Mutating a minibinder against a DUF2493 protein

The target is a DUF2493 domain-containing protein from Pseudomonadota, and the sequence used here may be just one domain of it. The site is a mostly helical surface, met by a helical minibinder of 90 residues.

Target sequence: MRVLVYGGRDFTRTTTAYRALDALHKKIGIDVVIEGDARGADRIAGFWARKNQIENRKFPIKQIEWNLYGAAAGPIRNQKMLDEGKPEYAVEFPGGRGTADMATRLEKAGIEIYRPLGDA

Starting binder: NKIDKEIDKFIKEAKKELKKEKKKGSSKEIIEFLRRILKRAKEIKKAKMDDEEKRKQIKLMAKKIQLLKKDPEYRKELKEAFKLGKRLEQ

Folding the sequences together gives this model.
Amino acid sequence: MRVLVYGGRDFTRTTTAYRALDALHKKIGIDVVIEGDARGADRIAGFWARKNQIENRKFPIKQIEWNLYGAAAGPIRNQKMLDEGKPEYAVEFPGGRGTADMATRLEKAGIEIYRPLGDA
Amino acid sequence: NKIDKEIDKFIKEAKKELKKEKKKGSSKEIIEFLRRILKRAKEIKKAKMDDEEKRKQIKLMAKKIQLLKKDPEYRKELKEAFKLGKRLEQ
């Protein structure tokens, strides 16, 4: 199953995140981890995927994209993860407004979101 | 020199497109995007990067302008992203 993992840039609860991802992997089988390559939740998900020999699809925001889009760069990258990553399921870790934007896009696309640590 | 002429040509074309969009009464999000493109092109001209990298970035920006002109869905999504980006800064 292709799983998009997202959350806050200040999210640092690595051991807790690994336990949640391990449990999910046992339950549904994760074949691909899709993440935005930001610090925090994204990078934790990327490390977990590589540790478990699971394909890690990264969607970083390049410097030119920051230059052209500014604050719009995050929303554009979040939509790209949907359009190109084609997630089947999602995992949300605690975060702020950028995390909420990703959640809104996933809900609009009809993709189920698992919140192992709740909204906060 | 040769890359400078290529960048100048792109800047002239981008200015033309910005003027066209302003005349049409286009949204502030579309205007802001084109202004960011112009700002970046001017920065690239002065930048200490190799000519191949300069061409790559100019080609990317030219492609974005073509999408803006020819793809209504790209145009819509761009506007929405800029609106949301502004809200996220608040």
């Amino acid at each position: 199953m292709r799983v998009l993992v997202y959350g806050g840039r200040d999210f640092t609860r690595t051991t807790t995140a690994y336990r949640a991802l391990d449990a999910l992997h046992k339950k549904i089988g994760i074949d691909v981890v899709i993440e935005g390559d930001a610090r925090g939740a994204d990078r934790i998900a990327g490390f977990w995927a590589r540790k478990n020999q699971i394909e890690n699809r990264k969607f970083p925001i390049k410097q030119i994209e920051w230059n052209l889009y500014g604050a719009a760069a995050g929303p554009i990258r979040n939509q790209k993860m949907l359009d190109e990553g084609k997630p089947e399921y999602a995992v949300e870790f605690p975060g702020g407004r950028g995390t909420a934007d990703m959640a809104t896009r996933l809900e609009k696309a009809g993709i189920e979101i698992y919140r192992p640590l709740g909204d906060a | 020199n040769k890359i400078d002429k290529e960048i100048d040509k792109f800047i002239k074309e981008a200015k033309k497109e910005l003027k066209k969009e302003k005349k049409k009464g286009s949204s502030k999000e579309i205007i802001e995007f084109l202004r960011r493109i112009l700002k970046r092109a001017k920065e690239i001209k002065k930048a200490k990067m190799d000519d191949e990298e300069k061409r790559k970035q100019i080609k990317l920006m030219a492609k974005k302008i073509q999408l803006l002109k020819k793809d209504p869905e790209y145009r819509k999504e761009l506007k929405e992203a800029f609106k949301l980006g502004k809200r996220l800064e608040q």

At the outset, binder helices 2 and 3 lie against target I64, N67, L68 and Y69. Binder helix 4 also meets that tyrosine, then runs across target A71, A72, P75 and I76 toward R97 and D101. All structures and effects on binding here are computed predictions, not measurements. Each variant is built on and compared with the parent sequence, meaning the best design up to that point.

We begin with L88→E in binder helix 4, where the leucine rests against target P75 and R97. This mutation is likely a major setback. The binder can no longer be placed with confidence. Glutamate might seem a natural partner for arginine, but this spot probably needs nonpolar surface against the proline ring and the arginine's aliphatic stem.

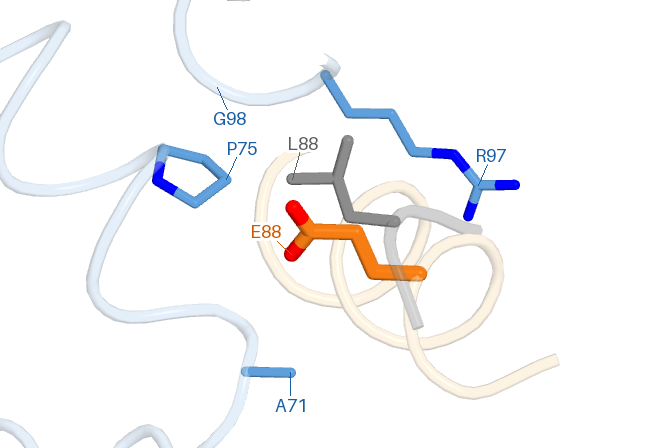
L88→E beside target A71, P75, R97 and G98, with the old side chain gray, the new one orange and target residues blue. Here and below, any dashes link polar atoms that lie close in one sampled model; the discussion ignores those that don't recur across predictions.

Y74→I and E89→M come together in helix 4, where the tyrosine hydrogen-bonds to target Y69 and the glutamate lies against target A71. With these mutations, predicted affinity falls. Methionine keeps the alanine contact, while isoleucine finds no consistent partner. The lost hydrogen bond is a plausible cause, though the two effects cannot be separated.

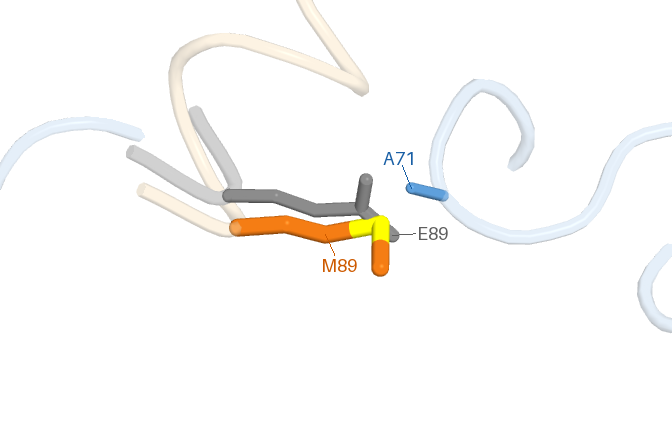
E89→M beside target A71.

L84→V shortens a helix 4 side chain that touches target P75 and D101. Binding is expected to increase, and V84 enters the parent sequence. In this model valine keeps only the proline contact. Perhaps it covers the ring adequately while bringing less hydrocarbon up against the charged aspartate.

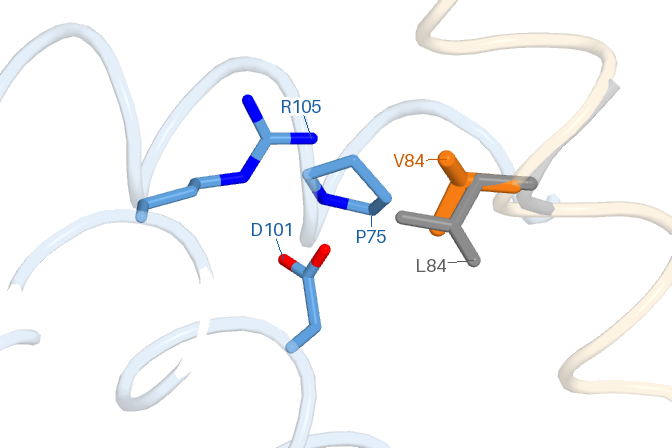
L84→V with target P75, D101 and R105.

R36→V replaces a helix 2 arginine that hydrogen-bonds to the backbone of target N67 and lies along target L68 and Y69. The predicted effect is strongly detrimental. Valine only grazes target N67, L68 and G70, and binder R40 loses its packing against target I64 and L68. New contacts from binder L60 to target L68 and binder A81 to target A72 do not compensate, suggesting that arginine's reach and hydrogen bond matter.

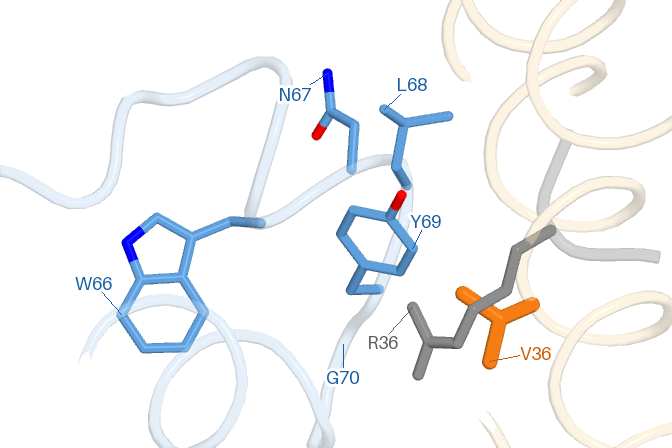
R36→V with target W66 through G70.

L78→I moves the branch point of a helix 4 side chain that sits against target Y69. Once it is made, the binder is predicted to bind more loosely. Isoleucine merely brushes target Y69 and I76, so leucine's shape probably suits the ring better. Binder R36 gains hydrogen bonds to the backbone of target W66 and L68, apparently too little to offset this.

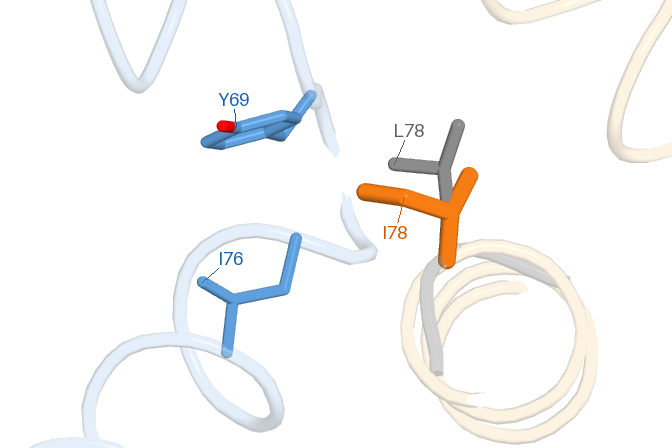
L78→I with target Y69 and I76.

K64→M removes the charge from a binder helix 3 residue in only glancing contact with target L68 and Y69. It is likely a step backward. Methionine does settle against the target leucine, which ought to suit it, so the contacts do not explain the loss.

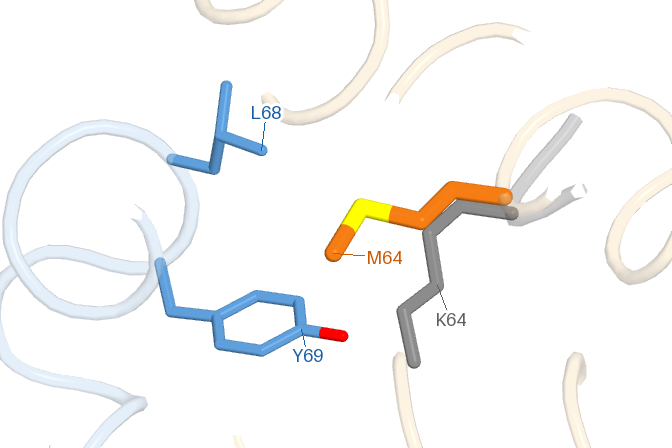
K64→M with target L68 and Y69.

L78→Y and F82→W enlarge two helix 4 residues that meet target Y69, with the phenylalanine also touching target A72. With both in place, modelled affinity drops sharply. No reliable arrangement of the complex emerges. The space around the target tyrosine may be too tight for the larger rings, although either mutation could be responsible.

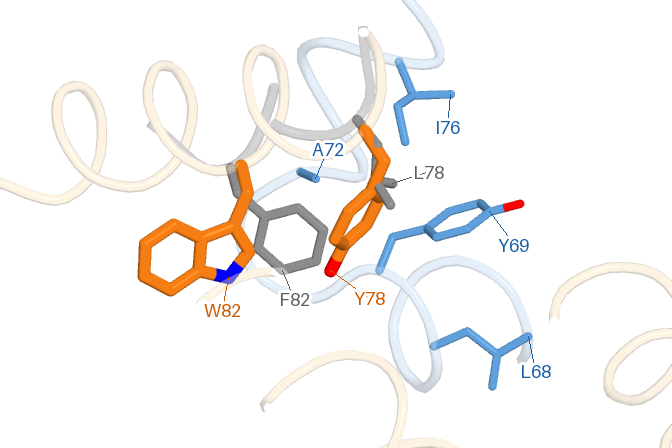
L78→Y and F82→W with target L68, Y69, A72 and I76.

F33→K changes a helix 2 ring lying against target Y69, and its companion R87→M changes a helix 4 residue whose backbone hydrogen-bonds to target R97. Binding is expected to decrease greatly relative to the parent sequence. The binder's placement becomes uncertain. Trading aromatic packing for a charge could be costly, but so could losing the charge at binder position 87.

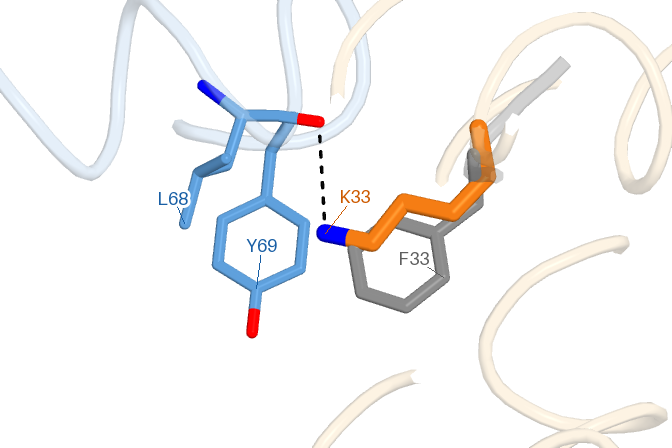
F33→K with target L68 and Y69.

R87→K keeps the positive charge at that same position, with its main-chain link to target R97. The computed effect is about neutral, and the parent sequence retains arginine. Lysine preserves the backbone hydrogen bond and appears to be an adequate substitute as another long, basic side chain.

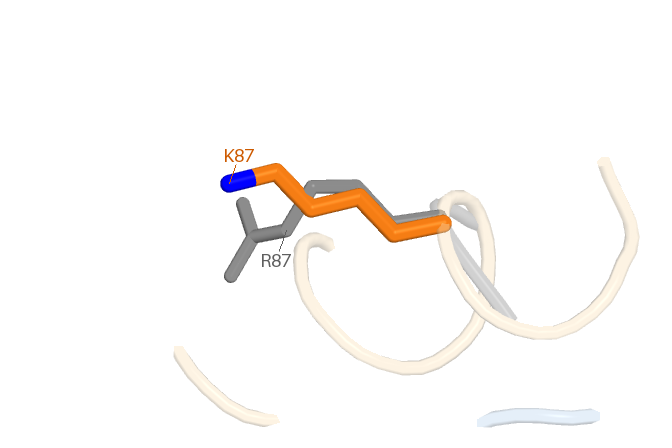
R87→K, with no target residue close enough to be drawn.

Q90→F alters the binder's C-terminal residue, which lies just beyond helix 4 and also hydrogen-bonds through its backbone to target R97. With phenylalanine there, the binder is predicted to hold far more loosely. It has no dependable docking position. A backbone bond need not depend on the side chain, so the original contact leaves this result unexplained.

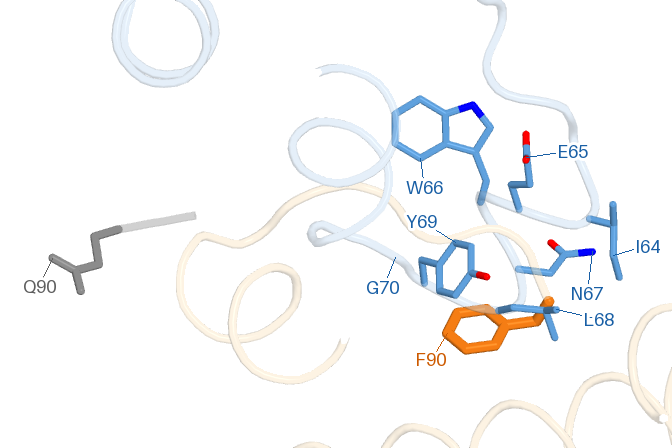
Q90→F laid onto the parent's pose, with target I64 through G70.

L60→I and V84→T alter the helix 3 contact with target I64 and the helix 4 contact with target P75, respectively. The pair is likely a severe setback. The modelled complex is too uncertain to read contacts from. Threonine would put a hydroxyl against the proline, and isoleucine would reshape the other nonpolar contact, so either may contribute.

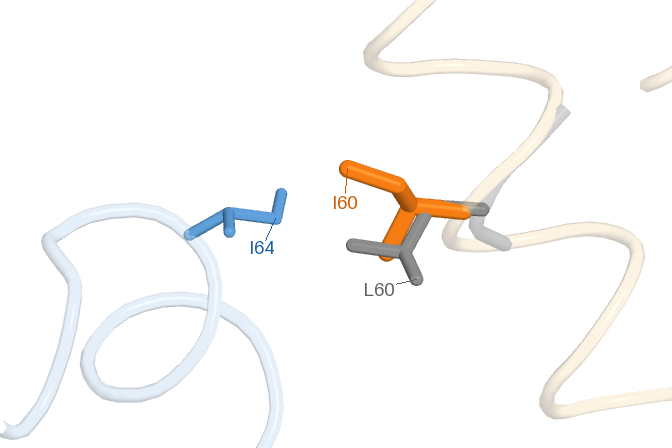
L60→I laid onto the parent's pose, beside target I64.

K64→R and E89→K modify the binder lysine that skims target L68 and Y69 and reverse the charge beside target A71. With these mutations, predicted affinity falls steeply. No convincing binding mode remains. The bulkier guanidinium or the charge reversal might be at fault, but the parent's contacts do not say which.

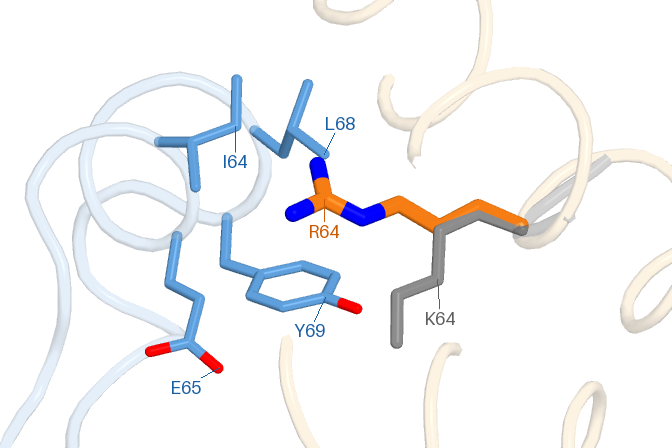
K64→R laid onto the parent's pose, with target I64, E65, L68 and Y69.

I37→A trims a helix 2 residue at the edge of target L68, while L88→F enlarges the leucine on target P75 and R97. Binding is expected to decrease. Alanine stays in marginal contact, and phenylalanine keeps both partners while adding target G98 and a backbone hydrogen bond to target R97. Binder F33 gains target L68 and binder M61 gains target I64, but binder R40 loses target L68. The added contacts evidently do not ensure a better fit, and neither mutation can be singled out.

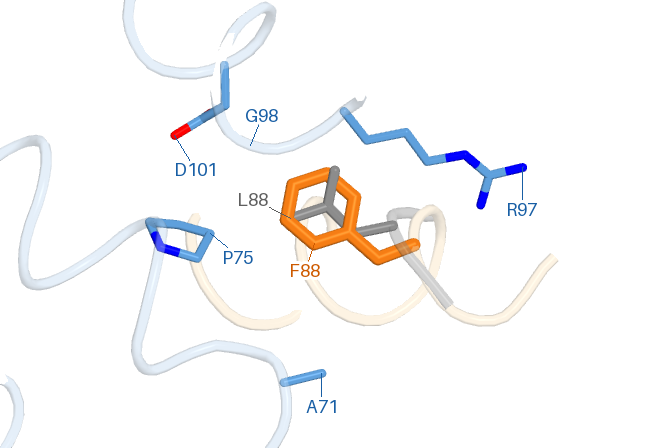
L88→F with target A71, P75, R97, G98 and D101.

F82→W and G85→L add bulk to helix 4, where the phenylalanine meets target Y69 and A72 and the glycine lightly touches target A71, A72 and P75. The predicted effect is heavily unfavorable. The binder finds no well-defined seat. The helix probably passes too close to the target here to accommodate one or both larger side chains.

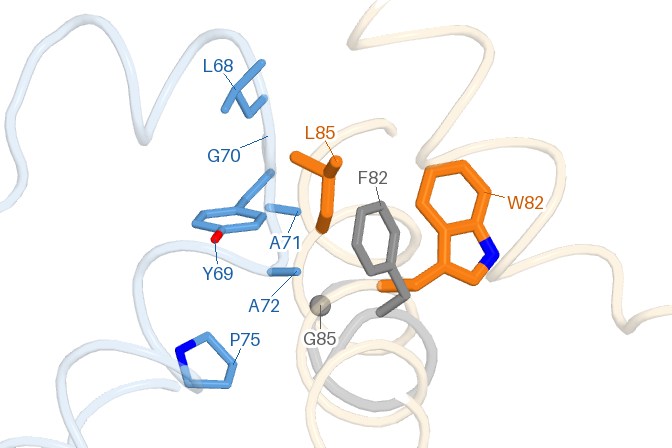
G85→L and F82→W laid onto the parent's pose, with target L68 through A72 and P75.

F82→A removes the ring that contacts target Y69 and A72, and E89→Y introduces one beside target A71. Once both are made, the binder is expected to bind much more weakly. Its position on the target is unresolved. A gap left by the phenylalanine is a reasonable explanation, though the new tyrosine may also interfere.

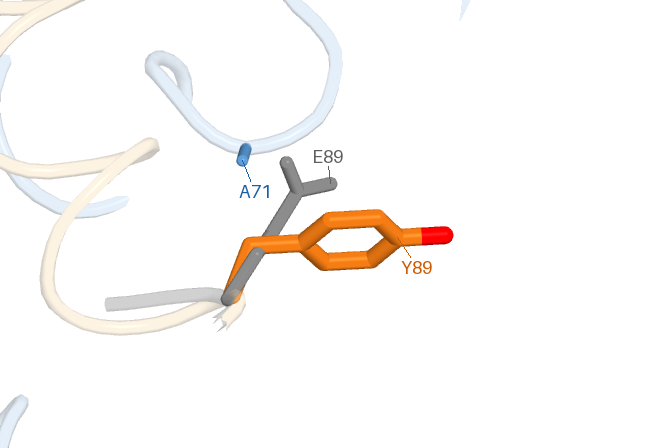
E89→Y laid onto the parent's pose, beside target A71.

R36→I and R40→Y replace two helix 2 arginines. The first bonds to the backbone of target N67 and contacts target L68 and Y69, and the second covers target I64, N67 and L68. This variant is likely a large step backward. Tyrosine keeps its predecessor's partners and adds a hydrogen bond to target N67, but isoleucine retains only target L68. Together with the earlier valine result, this points to the loss of binder R36.

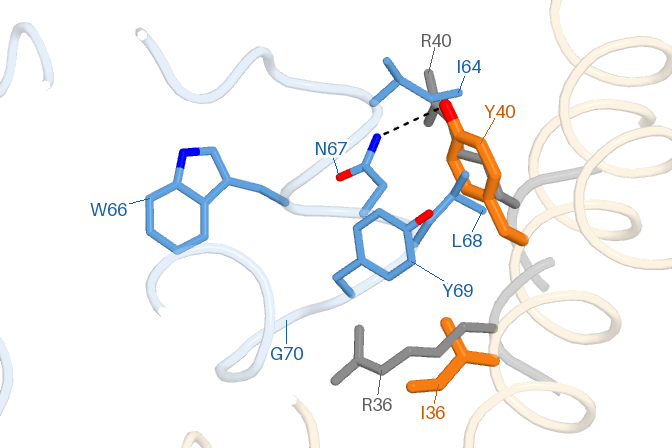
R40→Y and R36→I with target I64 and W66 through G70.

F33→M and I37→Y take away the helix 2 ring against target Y69 and add one where isoleucine just reaches target L68. With this pair, computed affinity declines markedly. There is no trustworthy model of the contacts. Methionine may be a poor replacement for a flat ring, or tyrosine may crowd the target leucine.

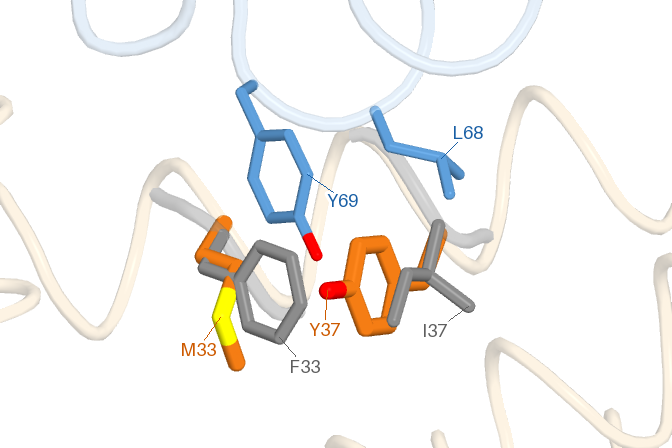
I37→Y and F33→M with target L68 and Y69.

R87→I puts a nonpolar, beta-branched side chain on the helix 4 residue whose backbone bonds to target R97. Binding is expected to fall far below that of the parent sequence. The binder cannot be reliably positioned. Since lysine is tolerated, charge or helix-forming tendency may matter here, which the backbone contact alone would not reveal.

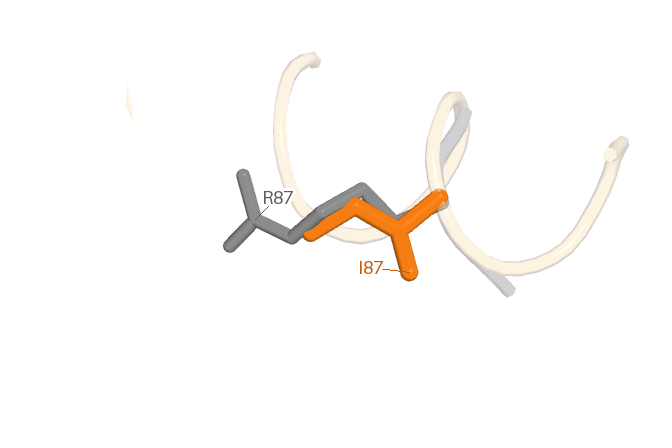
R87→I laid onto the parent's pose, with no target residue near enough to be drawn.

R40→H is paired with L78→I, changing the helix 2 arginine on target I64, N67 and L68 and the helix 4 leucine on target Y69. The predicted effect is favorable, and both mutations are carried forward. Histidine keeps the arginine's partners, while isoleucine again only brushes target Y69 and I76. Binder K64 now lies against target L68 and Y69 and hydrogen-bonds to the tyrosine, which may account for the gain. Because L78→I alone fares worse on the same parent, histidine appears to make the difference, though whether it needs the isoleucine is untested.

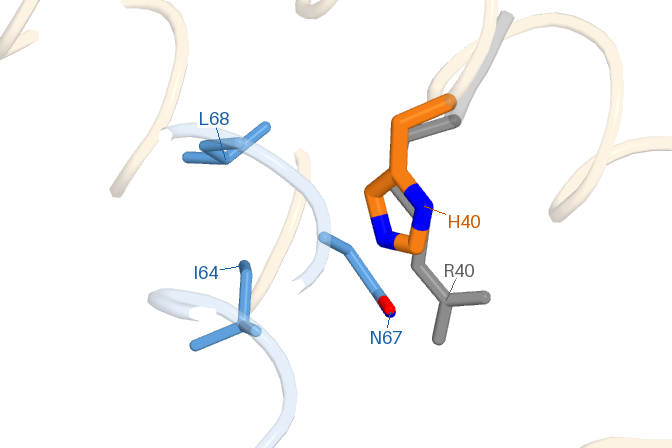
R40→H with target I64, N67 and L68.

The best design therefore carries R40→H, L78→I and L84→V. Its interface is modelled with confidence, and it is predicted to bind far better than the starting binder.

Final binder: NKIDKEIDKFIKEAKKELKKEKKKGSSKEIIEFLRRILKHAKEIKKAKMDDEEKRKQIKLMAKKIQLLKKDPEYRKEIKEAFKVGKRLEQ

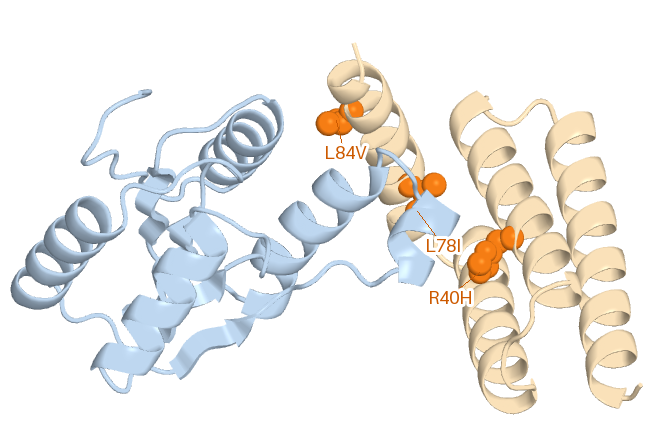
The final complex, with the target pale blue, the binder pale orange and the side chains changed by R40→H, L78→I and L84→V as orange spheres.

The predictions favor a binder that surrounds target L68 and Y69. In the best design, binder F33 and F82 supply aromatic packing against the tyrosine, M61 meets the leucine, and K64 touches both while adding a hydrogen bond. Binder position 36 favors arginine, which reaches the backbone of target N67. Histidine suits binder position 40, at least alongside I78, and joins binder Q57 and L60 around target I64.

Along helix 4, the predictions favor nonpolar side chains of modest size, with binder A81 on target I76, binder L88 on target P75 and R97, and binder V84 on target P75 and, in the final model, D101. They also favor arginine or lysine at binder position 87, and retaining binder E89 and Q90.

The clearest things to avoid in the binder are a short branched residue at 36, isoleucine at 87, an acid at 88 and phenylalanine at 90, with methionine at 64 a milder liability. Replacing F33 or F82, or enlarging G85, also looks risky, although that evidence comes only from paired mutations.